User: The target is the SbtR-like transcriptional regulator C-terminal domain-containing protein from unclassified Actinoplanes.

Target sequence: MAVGTIFRHFPTKADLLTAIMKRLQANLITAAEELSGPDGLHRYFDIILQEAAEKRSVAALVELQLPEAVGQLRQTVGSLLKQAQDAGTVSRTIELPEVMALLVSLCQGALTGGWDEQLRKRTLNIVIAGLKP

Starting minibinder: MSEELRKELERRRKEAANRFEREFNRDFDELMKYLEEELEEKAKSGEYSEEELIEMLLDSGEAFLDYKFSEYQEDLNRIVEEVLKKA

Predicted starting complex, target first:
């Protein structure tokens, strides 16, 4: 195998960082492929919040919003938000930056506060209720 | 929160973010240089498949990210504590 052979799979630093972050987010990526419909956004937040509570790198990823690493996450949240809005379960006045800000805040709170599963779910329910039309 | 306290906190967080970005990039480049040398030696040994080598690369990257983000979180927590104590 020649010098640099495995790194040709990652032509840029950004490509390598993206691959590392995607692997770190494997559960989130898999879950996103299975989610759709009016409740998809709520379910995805629940998964993200649980992963962020268990893994500092996931919480930091969401907080720092690194473009190459978080782009897939943001696109998925945006798609699920639109589906919920089309179904009438989330207000059409809600925009993606607001949803991402709420997700970041929940992840930070759960991690730094040491929230157990029940507190995470109850707090998420309150936030989701605030998004209704 | 006073205007002076808010400005000081904002300044300190911006400095921490800039420092984290510089150190992250420097340390990531150093890690990649080290891994390139180590993984090339493993590739020459014939003991590992290309897939196993990629797995080793990604495992190291994940550990690096977890370590760097933990450092950044601790730095931000310290800044908030220091600024609030002086207020």
């Amino acid at each position: 195998m020649a010098v640099g052979t495995i790194f040709r799979h990652f032509p840029t630093k950004a490509d390598l960082l993206t691959a590392i972050m995607k692997r770190l987010q494997a559960n989130l990526i898999t879950a996103a492929e299975e989610l759709s419909g009016p409740d998809g956004l709520h379910r995805y937040f629940d998964i993200i919040l649980q992963e962020a509570a268990e893994k500092r790198s996931v919480a930091a990823l969401v907080e720092l919003q690194l473009p190459e690493a978080v782009g897939q996450l943001r696109q998925t949240v945006g798609s699920l938000l639109k589906q919920a809005q089309d179904a009438g379960t989330v207000s059409r006045t809600i925009e993606l930056p607001e949803v991402m800000a709420l997700l970041v805040s929940l992840c930070q709170g759960a991690l730094t506060g040491g929230w157990d599963e029940q507190l995470r779910k109850r707090t998420l329910n309150i936030v989701i209720a605030g998004l209704k039309p | 929160m006073s205007e002076e306290l808010r400005k000081e906190l904002e300044r300190r967080r911006k400095e921490a973010a800039n420092r984290f970005e510089r150190e992250f990039n420097r340390d990531f480049d150093e890690l990649m240089k080290y891994l390139e040398e180590e993984l090339e030696e493993k590739a020459k040994s014939g003991e590992y498949s290309e897939e196993e080598l990629i797995e080793m690369l990604l495992d190291s990257g994940e550990a690096f990210l977890d370590y760097k983000f933990s450092e950044y979180q601790e730095d931000l927590n310290r800044i908030v504590e220091e600024v609030l104590k002086k207020a």

Advisor: All structures and effects on binding here are model predictions, with no experiment behind them.

User: The first step is Leu57Phe/Leu58Trp/Tyr72Phe in the binder. What happens?

Advisor: Leu57 rests on the target's Phe7, Phe10 and Leu16, Leu58 on its Ala19 and Arg23, and Tyr72 on its Leu64. The design ranks lower, with no reliable placement on the target. Two adjacent aromatic rings may be too bulky where the leucines fit.

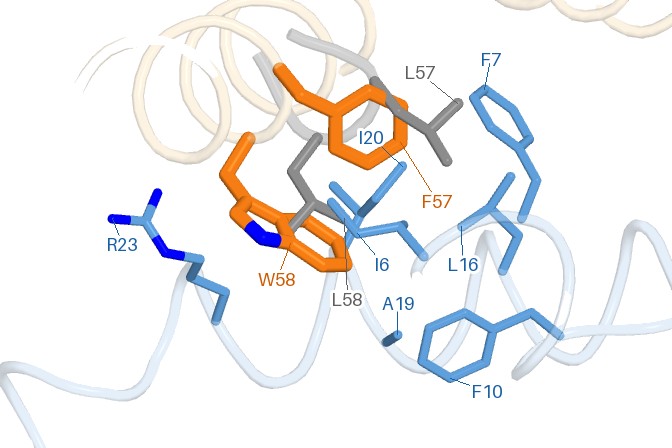
Leu57Phe and Leu58Trp near target Phe7, Phe10, Leu16 and Arg23, with old side chains gray, new ones orange and target residues blue. The close-ups each come from a single predicted structure, whose polar contacts are dashed; only those that persist from model to model count as bonds in the text.

User: What about Leu58Asn/Asp59Glu/Gln73Asn?

Advisor: Beside Leu58, Asp59 forms a salt bridge with target Arg23, while Gln73 grazes target Glu63, Leu111 and Thr112. Predicted affinity is lower, and the binding mode is uncertain. Making the nonpolar Leu58 polar is the likeliest cause, since the other swaps are conservative.

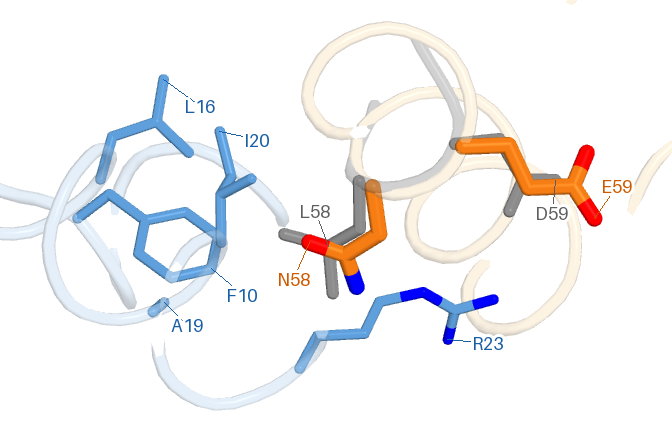
Leu58Asn and Asp59Glu near target Ala19, Ile20 and Arg23.

User: And Asn25Leu/Ile54Met?

Advisor: Asn25 just reaches target Lys13, and Ile54 lies against target Ile6, His9 and Phe10. The ranking hardly moves, so the starting design stays. Leu25 finds no stable partner, and Met54 keeps Ile6 and Phe10, which may be all this nonpolar position needs.

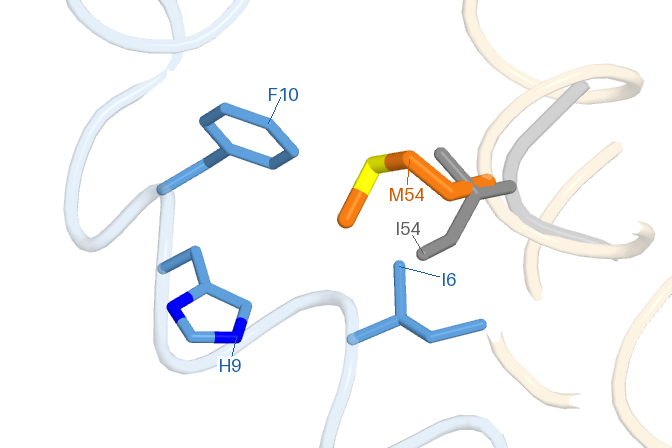
Ile54Met with target Ile6, His9 and Phe10.

User: How does Glu55Asp/Ala63Met/Asn77Lys fare?

Advisor: Glu55 pairs with target Arg23, while the other two have no lasting target contact. Predicted affinity is about the same. Asp55 keeps the salt bridge and Met63 and Lys77 stay out of the interface, so little has changed.

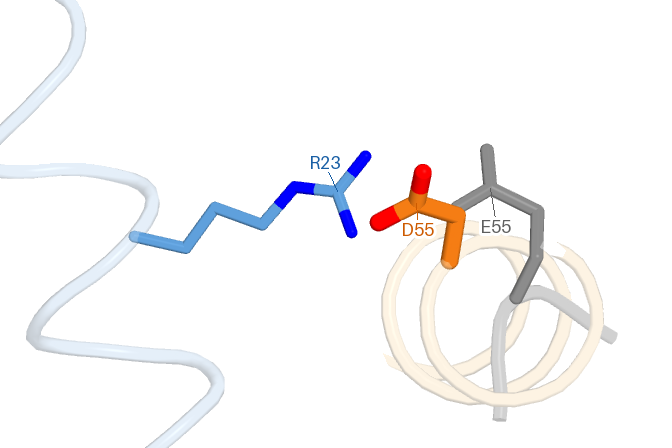
Glu55Asp with target Arg23.

User: Next is Phe28Met/Asp29Ile/Gln73Tyr.

Advisor: Phe28 covers target Lys13, Leu16, Leu17 and Ile20, Asp29 pairs with that lysine, and Gln73 makes only glancing contacts. The modelled interface improves greatly, and this becomes the best design so far. Met28 keeps all those partners but Ile20, Ile29 leans on Lys13, and Tyr73 hydrogen-bonds to target Glu63 while touching Leu111. Flexible methionine may settle more easily and tyrosine may extend the interface, but their contributions cannot be separated.

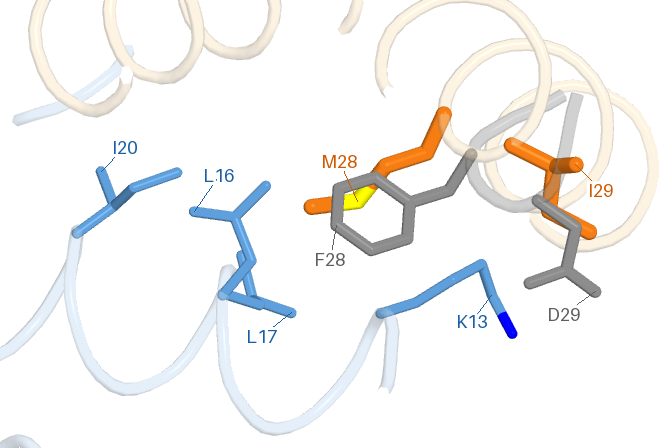
Phe28Met and Asp29Ile with target Lys13, Leu16, Leu17 and Ile20.

User: Building on that, what does Leu57Trp/Phe69Tyr do?

Advisor: Leu57 still sits on target Phe7, Phe10 and Leu16, and Phe69 on target Ala60 and Leu64. The pair is expected to hurt. Trp57 keeps the same partners, while Tyr69 trades Leu64 for Arg56. Binder Met32 and Leu58 also lose some packing, suggesting that the larger side chains disturb the fit.

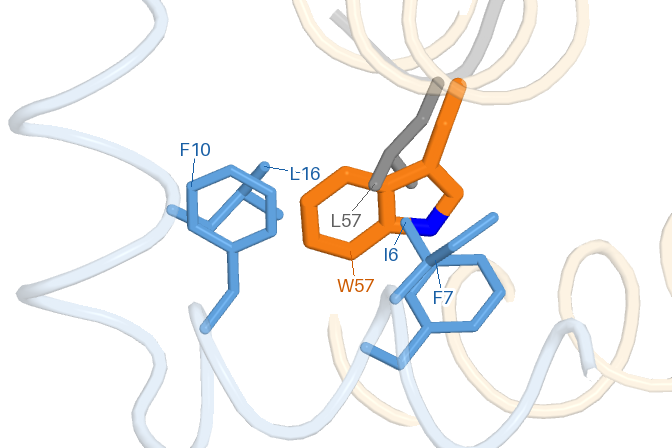
Leu57Trp with target Ile6, Phe7, Phe10 and Leu16.

User: And Leu57Met/Glu62Lys?

Advisor: Leu57 fills that same nonpolar patch, and Glu62 forms salt bridges with target Arg23 and Lys55 and touches Leu24. Predicted affinity decreases sharply, and no dependable complex emerges. A lysine between two positive residues is probably repelled, though Met57 may contribute.

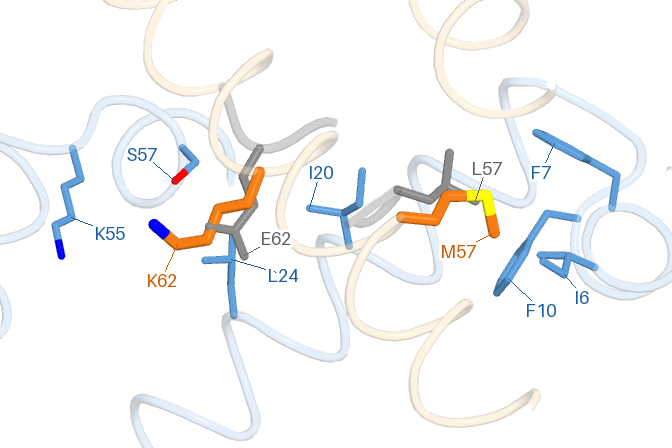
Leu57Met and Glu62Lys near target Phe7, Phe10, Leu24 and Lys55.

User: What about Met28Tyr/Leu53Val?

Advisor: Met28 contacts target Lys13, Leu16 and Leu17, and Leu53 contacts target Ile6. This design ranks about level with the best so far and is set aside. Tyr28 keeps Lys13 and Leu16, and Val53 still reaches Ile6, so both sites seem to allow some variation in size.

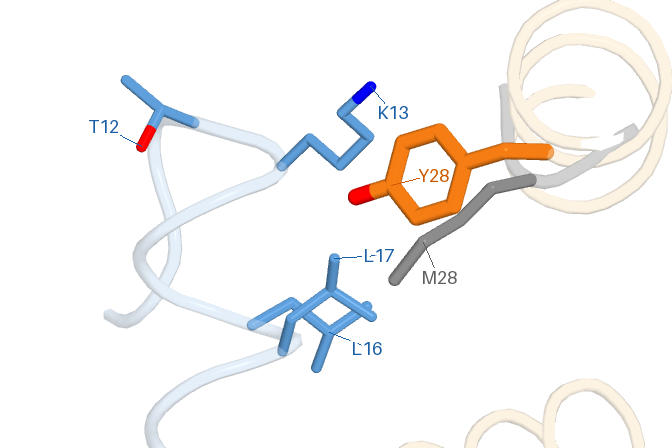
Met28Tyr with target Lys13, Leu16 and Leu17.

User: What comes of Asp59Ser/Glu62Gln?

Advisor: Both acids pair with target Arg23, and Glu62 also with Lys55. The modelled interface deteriorates. Ser59 hydrogen-bonds to Arg23 and Gln62 still touches target Leu24, but their salt bridges are gone. Neutral polar groups appear to be poor substitutes for negative charge here.

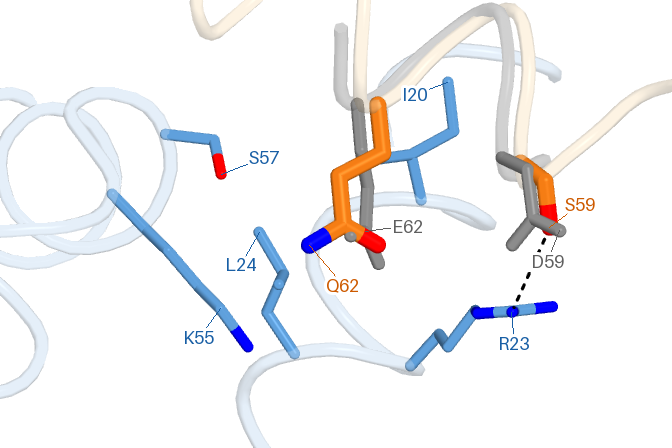
Asp59Ser and Glu62Gln with target Arg23, Leu24 and Lys55.

User: Then Glu36Val/Leu53Tyr/Phe69Tyr?

Advisor: Glu36 lies on target Val3 and Phe7, Leu53 on Ile6, and Phe69 on Ala60 and Leu64. The design ranks far lower. Val36 adds target Ile6, Tyr53 moves to target Met1, and Tyr69 again exchanges Leu64 for Arg56. Binder Met32 and Leu57 both lose target Phe7, so looser nonpolar packing may be responsible.

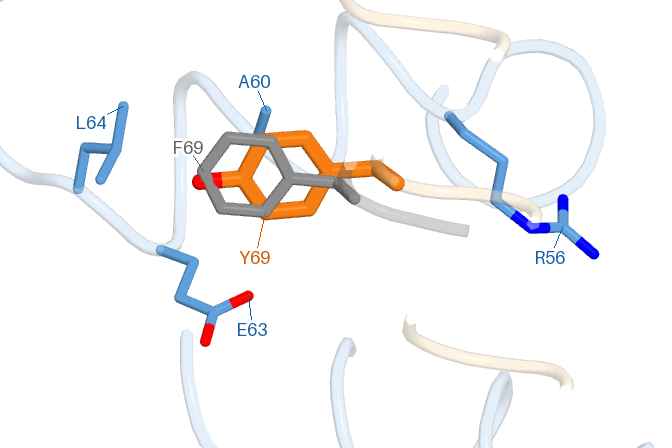
Phe69Tyr with target Arg56, Ala60, Glu63 and Leu64.

User: How about Ile29Leu/Ile54Val?

Advisor: Ile29 touches target Lys13, and Ile54 touches target His9 and Phe10. Predicted affinity is essentially unchanged. Leu29 stays on Lys13 and Val54 meets Ile6 and Phe10, as seems reasonable for swaps between similar nonpolar side chains.

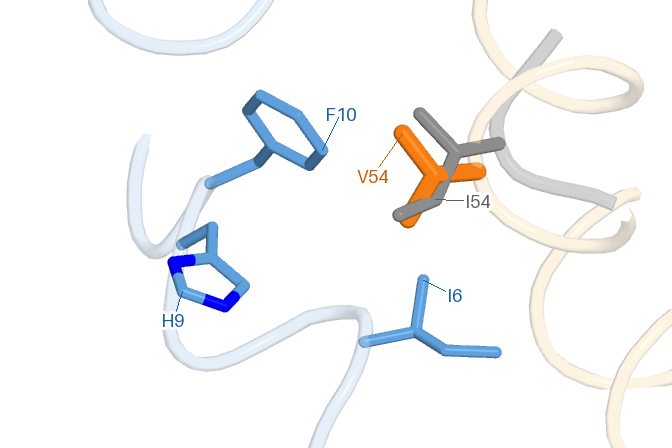
Ile54Val with target Ile6, His9 and Phe10.

User: And Phe24Tyr/Met28Trp?

Advisor: Phe24 only brushes target Leu17, and Met28 rests on Lys13, Leu16 and Leu17. The modelled interface is neither better nor worse. Tyr24 reaches Lys13 and Trp28 retains all three partners, so position 28 apparently has room for a large ring.

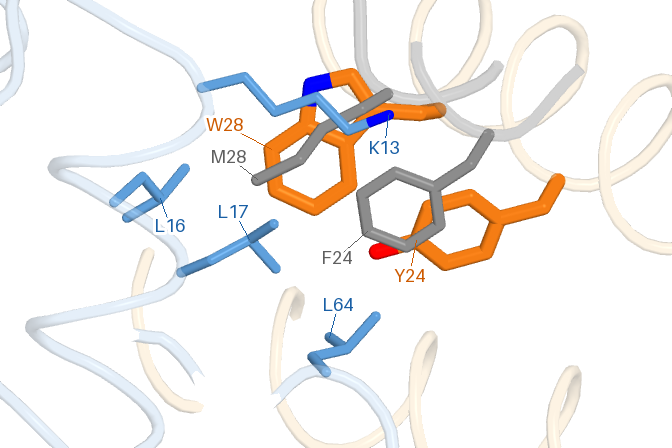
Phe24Tyr and Met28Trp with target Lys13, Leu16 and Leu17.

User: What does Glu36Asp/Leu53Ile/Tyr73Asp do?

Advisor: Glu36 contacts target Val3 and Phe7, Leu53 contacts Ile6, and Tyr73 engages Glu63 and Leu111. The ranking stays about the same. Asp36 hydrogen-bonds to the backbone of target Thr5 and Ile6, Ile53 loses regular contact, and Asp73 pairs with target Arg56. The new polar contacts may offset what the tyrosine provided.

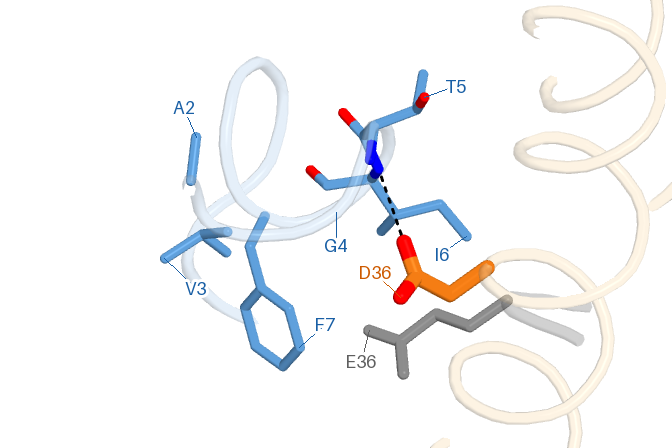
Glu36Asp with target Val3, Gly4, Thr5, Ile6 and Phe7.

User: Next is Leu35Phe/Glu55Gln.

Advisor: In the best design so far, Leu35 scarcely meets target Phe7, and Glu55 scarcely meets Arg23. The mutations are expected to make little difference. Phe35 has no consistent target contact, and Gln55 hydrogen-bonds to Arg23. Charge at 55 seems dispensable, perhaps because binder Asp59 and Glu62 already pair with that arginine.

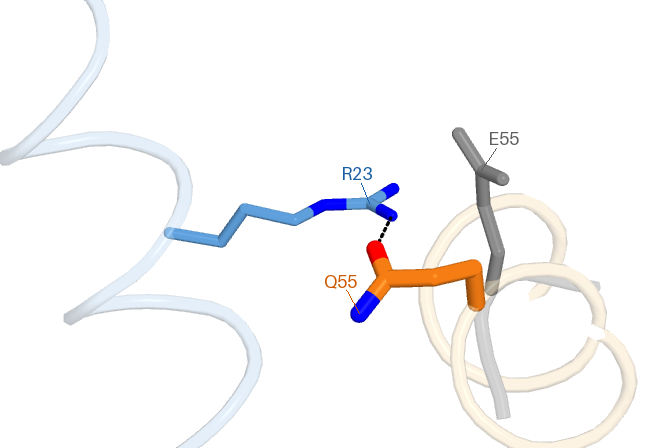
Glu55Gln with target Arg23.

User: What about Asn25Asp/Asp66Glu/Asn77Lys?

Advisor: Asn25 touches target Lys13, Asp66 hydrogen-bonds to the backbone of target Arg56, and Asn77 now touches target Thr112. Predicted affinity decreases. Asp25 gains a salt bridge with Lys13, and Glu66 keeps its bond and adds one to target Ser57. Lys77 loses Thr112 and binder Leu65 loses Ser57, but the contacts do not clearly explain the decline.

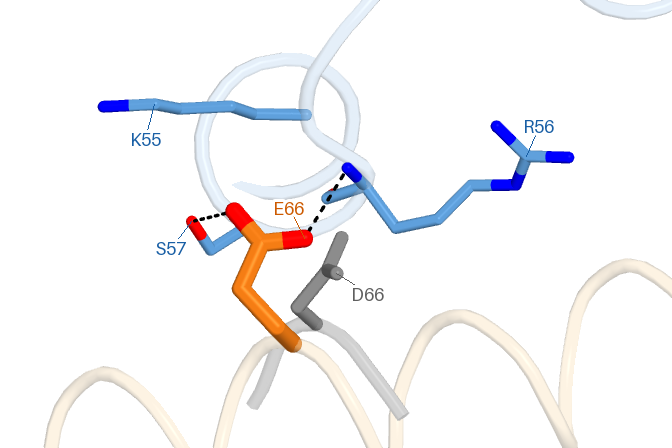
Asp66Glu with target Lys55, Arg56 and Ser57.

User: And Phe24Tyr/Leu58Asp/Ser70Asn?

Advisor: Phe24 and Ser70 merely skim target Leu17 and Arg56, respectively. Leu58 nestles against target Ala19, Ile20 and Arg23, and makes a backbone hydrogen bond with that arginine. The design ranks much lower and cannot be placed with confidence. Tyr24 was tolerated earlier, so burying an acid at 58 is the leading suspect.

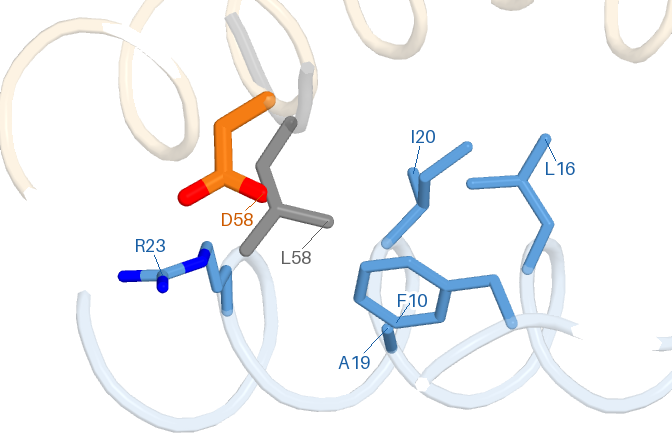
Leu58Asp near target Leu16, Ala19, Ile20 and Arg23.

User: How does Ile29Asp/Asn77Arg fare?

Advisor: Ile29 leans on target Lys13, and Asn77 on target Thr112. Predicted affinity increases, making this the best design so far. Asp29 restores the original salt bridge while still lying against Lys13. Arg77 stays on Thr112, joined by binder Tyr73 and Leu76. The charge pair, the wider packing or both could account for the gain.

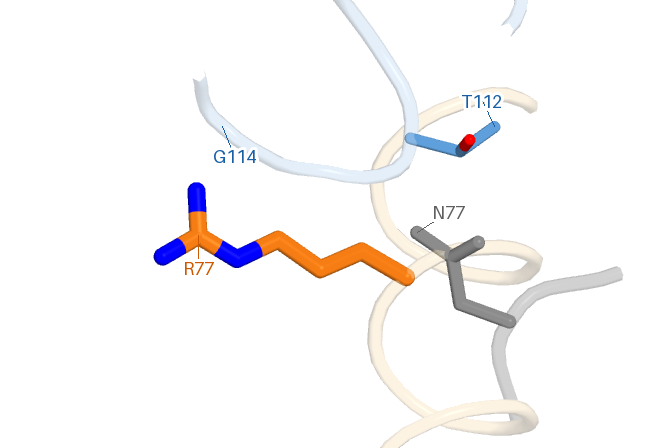
Asn77Arg with target Thr112 and Gly114.

User: From there, what about Leu58Ile/Asp59Tyr/Phe69Asp?

Advisor: Leu58 contacts target Ala19 and Arg23, Asp59 pairs with Arg23, and Phe69 covers target Arg56, Ala60 and Leu64. The modelled interface deteriorates severely. Ile58 keeps only Arg23, Tyr59 hardly reaches it, and Asp69 hydrogen-bonds to target Ser57 and the Val58 backbone. The binder shifts, probably because it loses nonpolar anchoring and a salt bridge together.

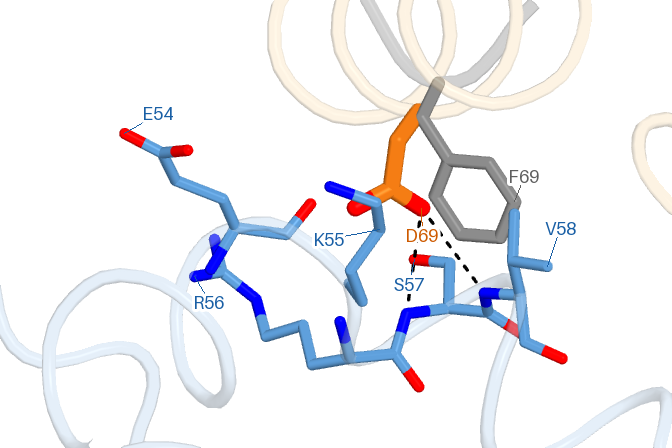
Phe69Asp with target Arg56, Ser57 and Val58, the old binder overlaid on the new pose.

User: Which design is best overall, and what does this target want?

Advisor: The best carries Phe28Met/Gln73Tyr/Asn77Arg, with Asp29 back in place. It ranks far higher than the start, and its interface is predicted with confidence.

Final sequence: MSEELRKELERRRKEAANRFEREFNRDMDELMKYLEEELEEKAKSGEYSEEELIEMLLDSGEAFLDYKFSEYYEDLRRIVEEVLKKA

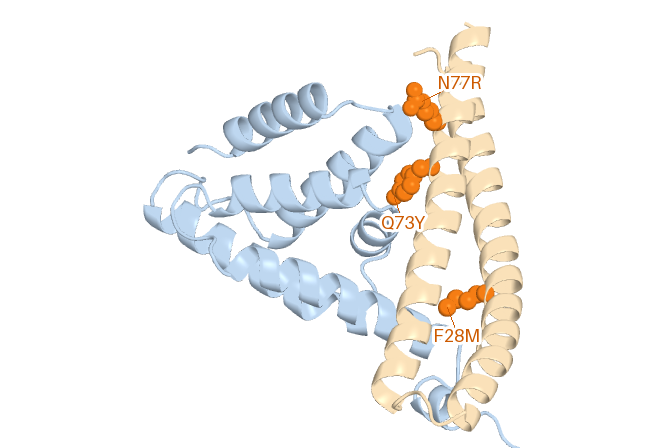
The final complex, with the target pale blue, the binder pale orange and side chains that differ from the start as orange spheres.

The predictions favor a nonpolar core spanning two binder helices. Met28 and Met32 cover target Lys13 and Leu16, Leu57 sits on Phe7 and Phe10, Leu58 on Ala19 and Arg23, Leu65 on Leu17, Ile20 and Met21, and Phe69 on Ala60 and Leu64. Around this core, they favor acids facing the target's positive residues: Asp29 at Lys13, Asp59 at Arg23, and Glu62 at Arg23 and Lys55. Tyr73 and Arg77 extend the interface to target Leu111 and Thr112, although Tyr73 appears replaceable.

Position 28 accepts several large side chains, 54 accepts other aliphatic ones, and 55 need not be charged. The changes to avoid are extra bulk at 57 or 58, polarity at 58 or 69, and lost or reversed charge at 59 and 62. Each of these was modelled alongside other mutations, so their individual effects remain inferences.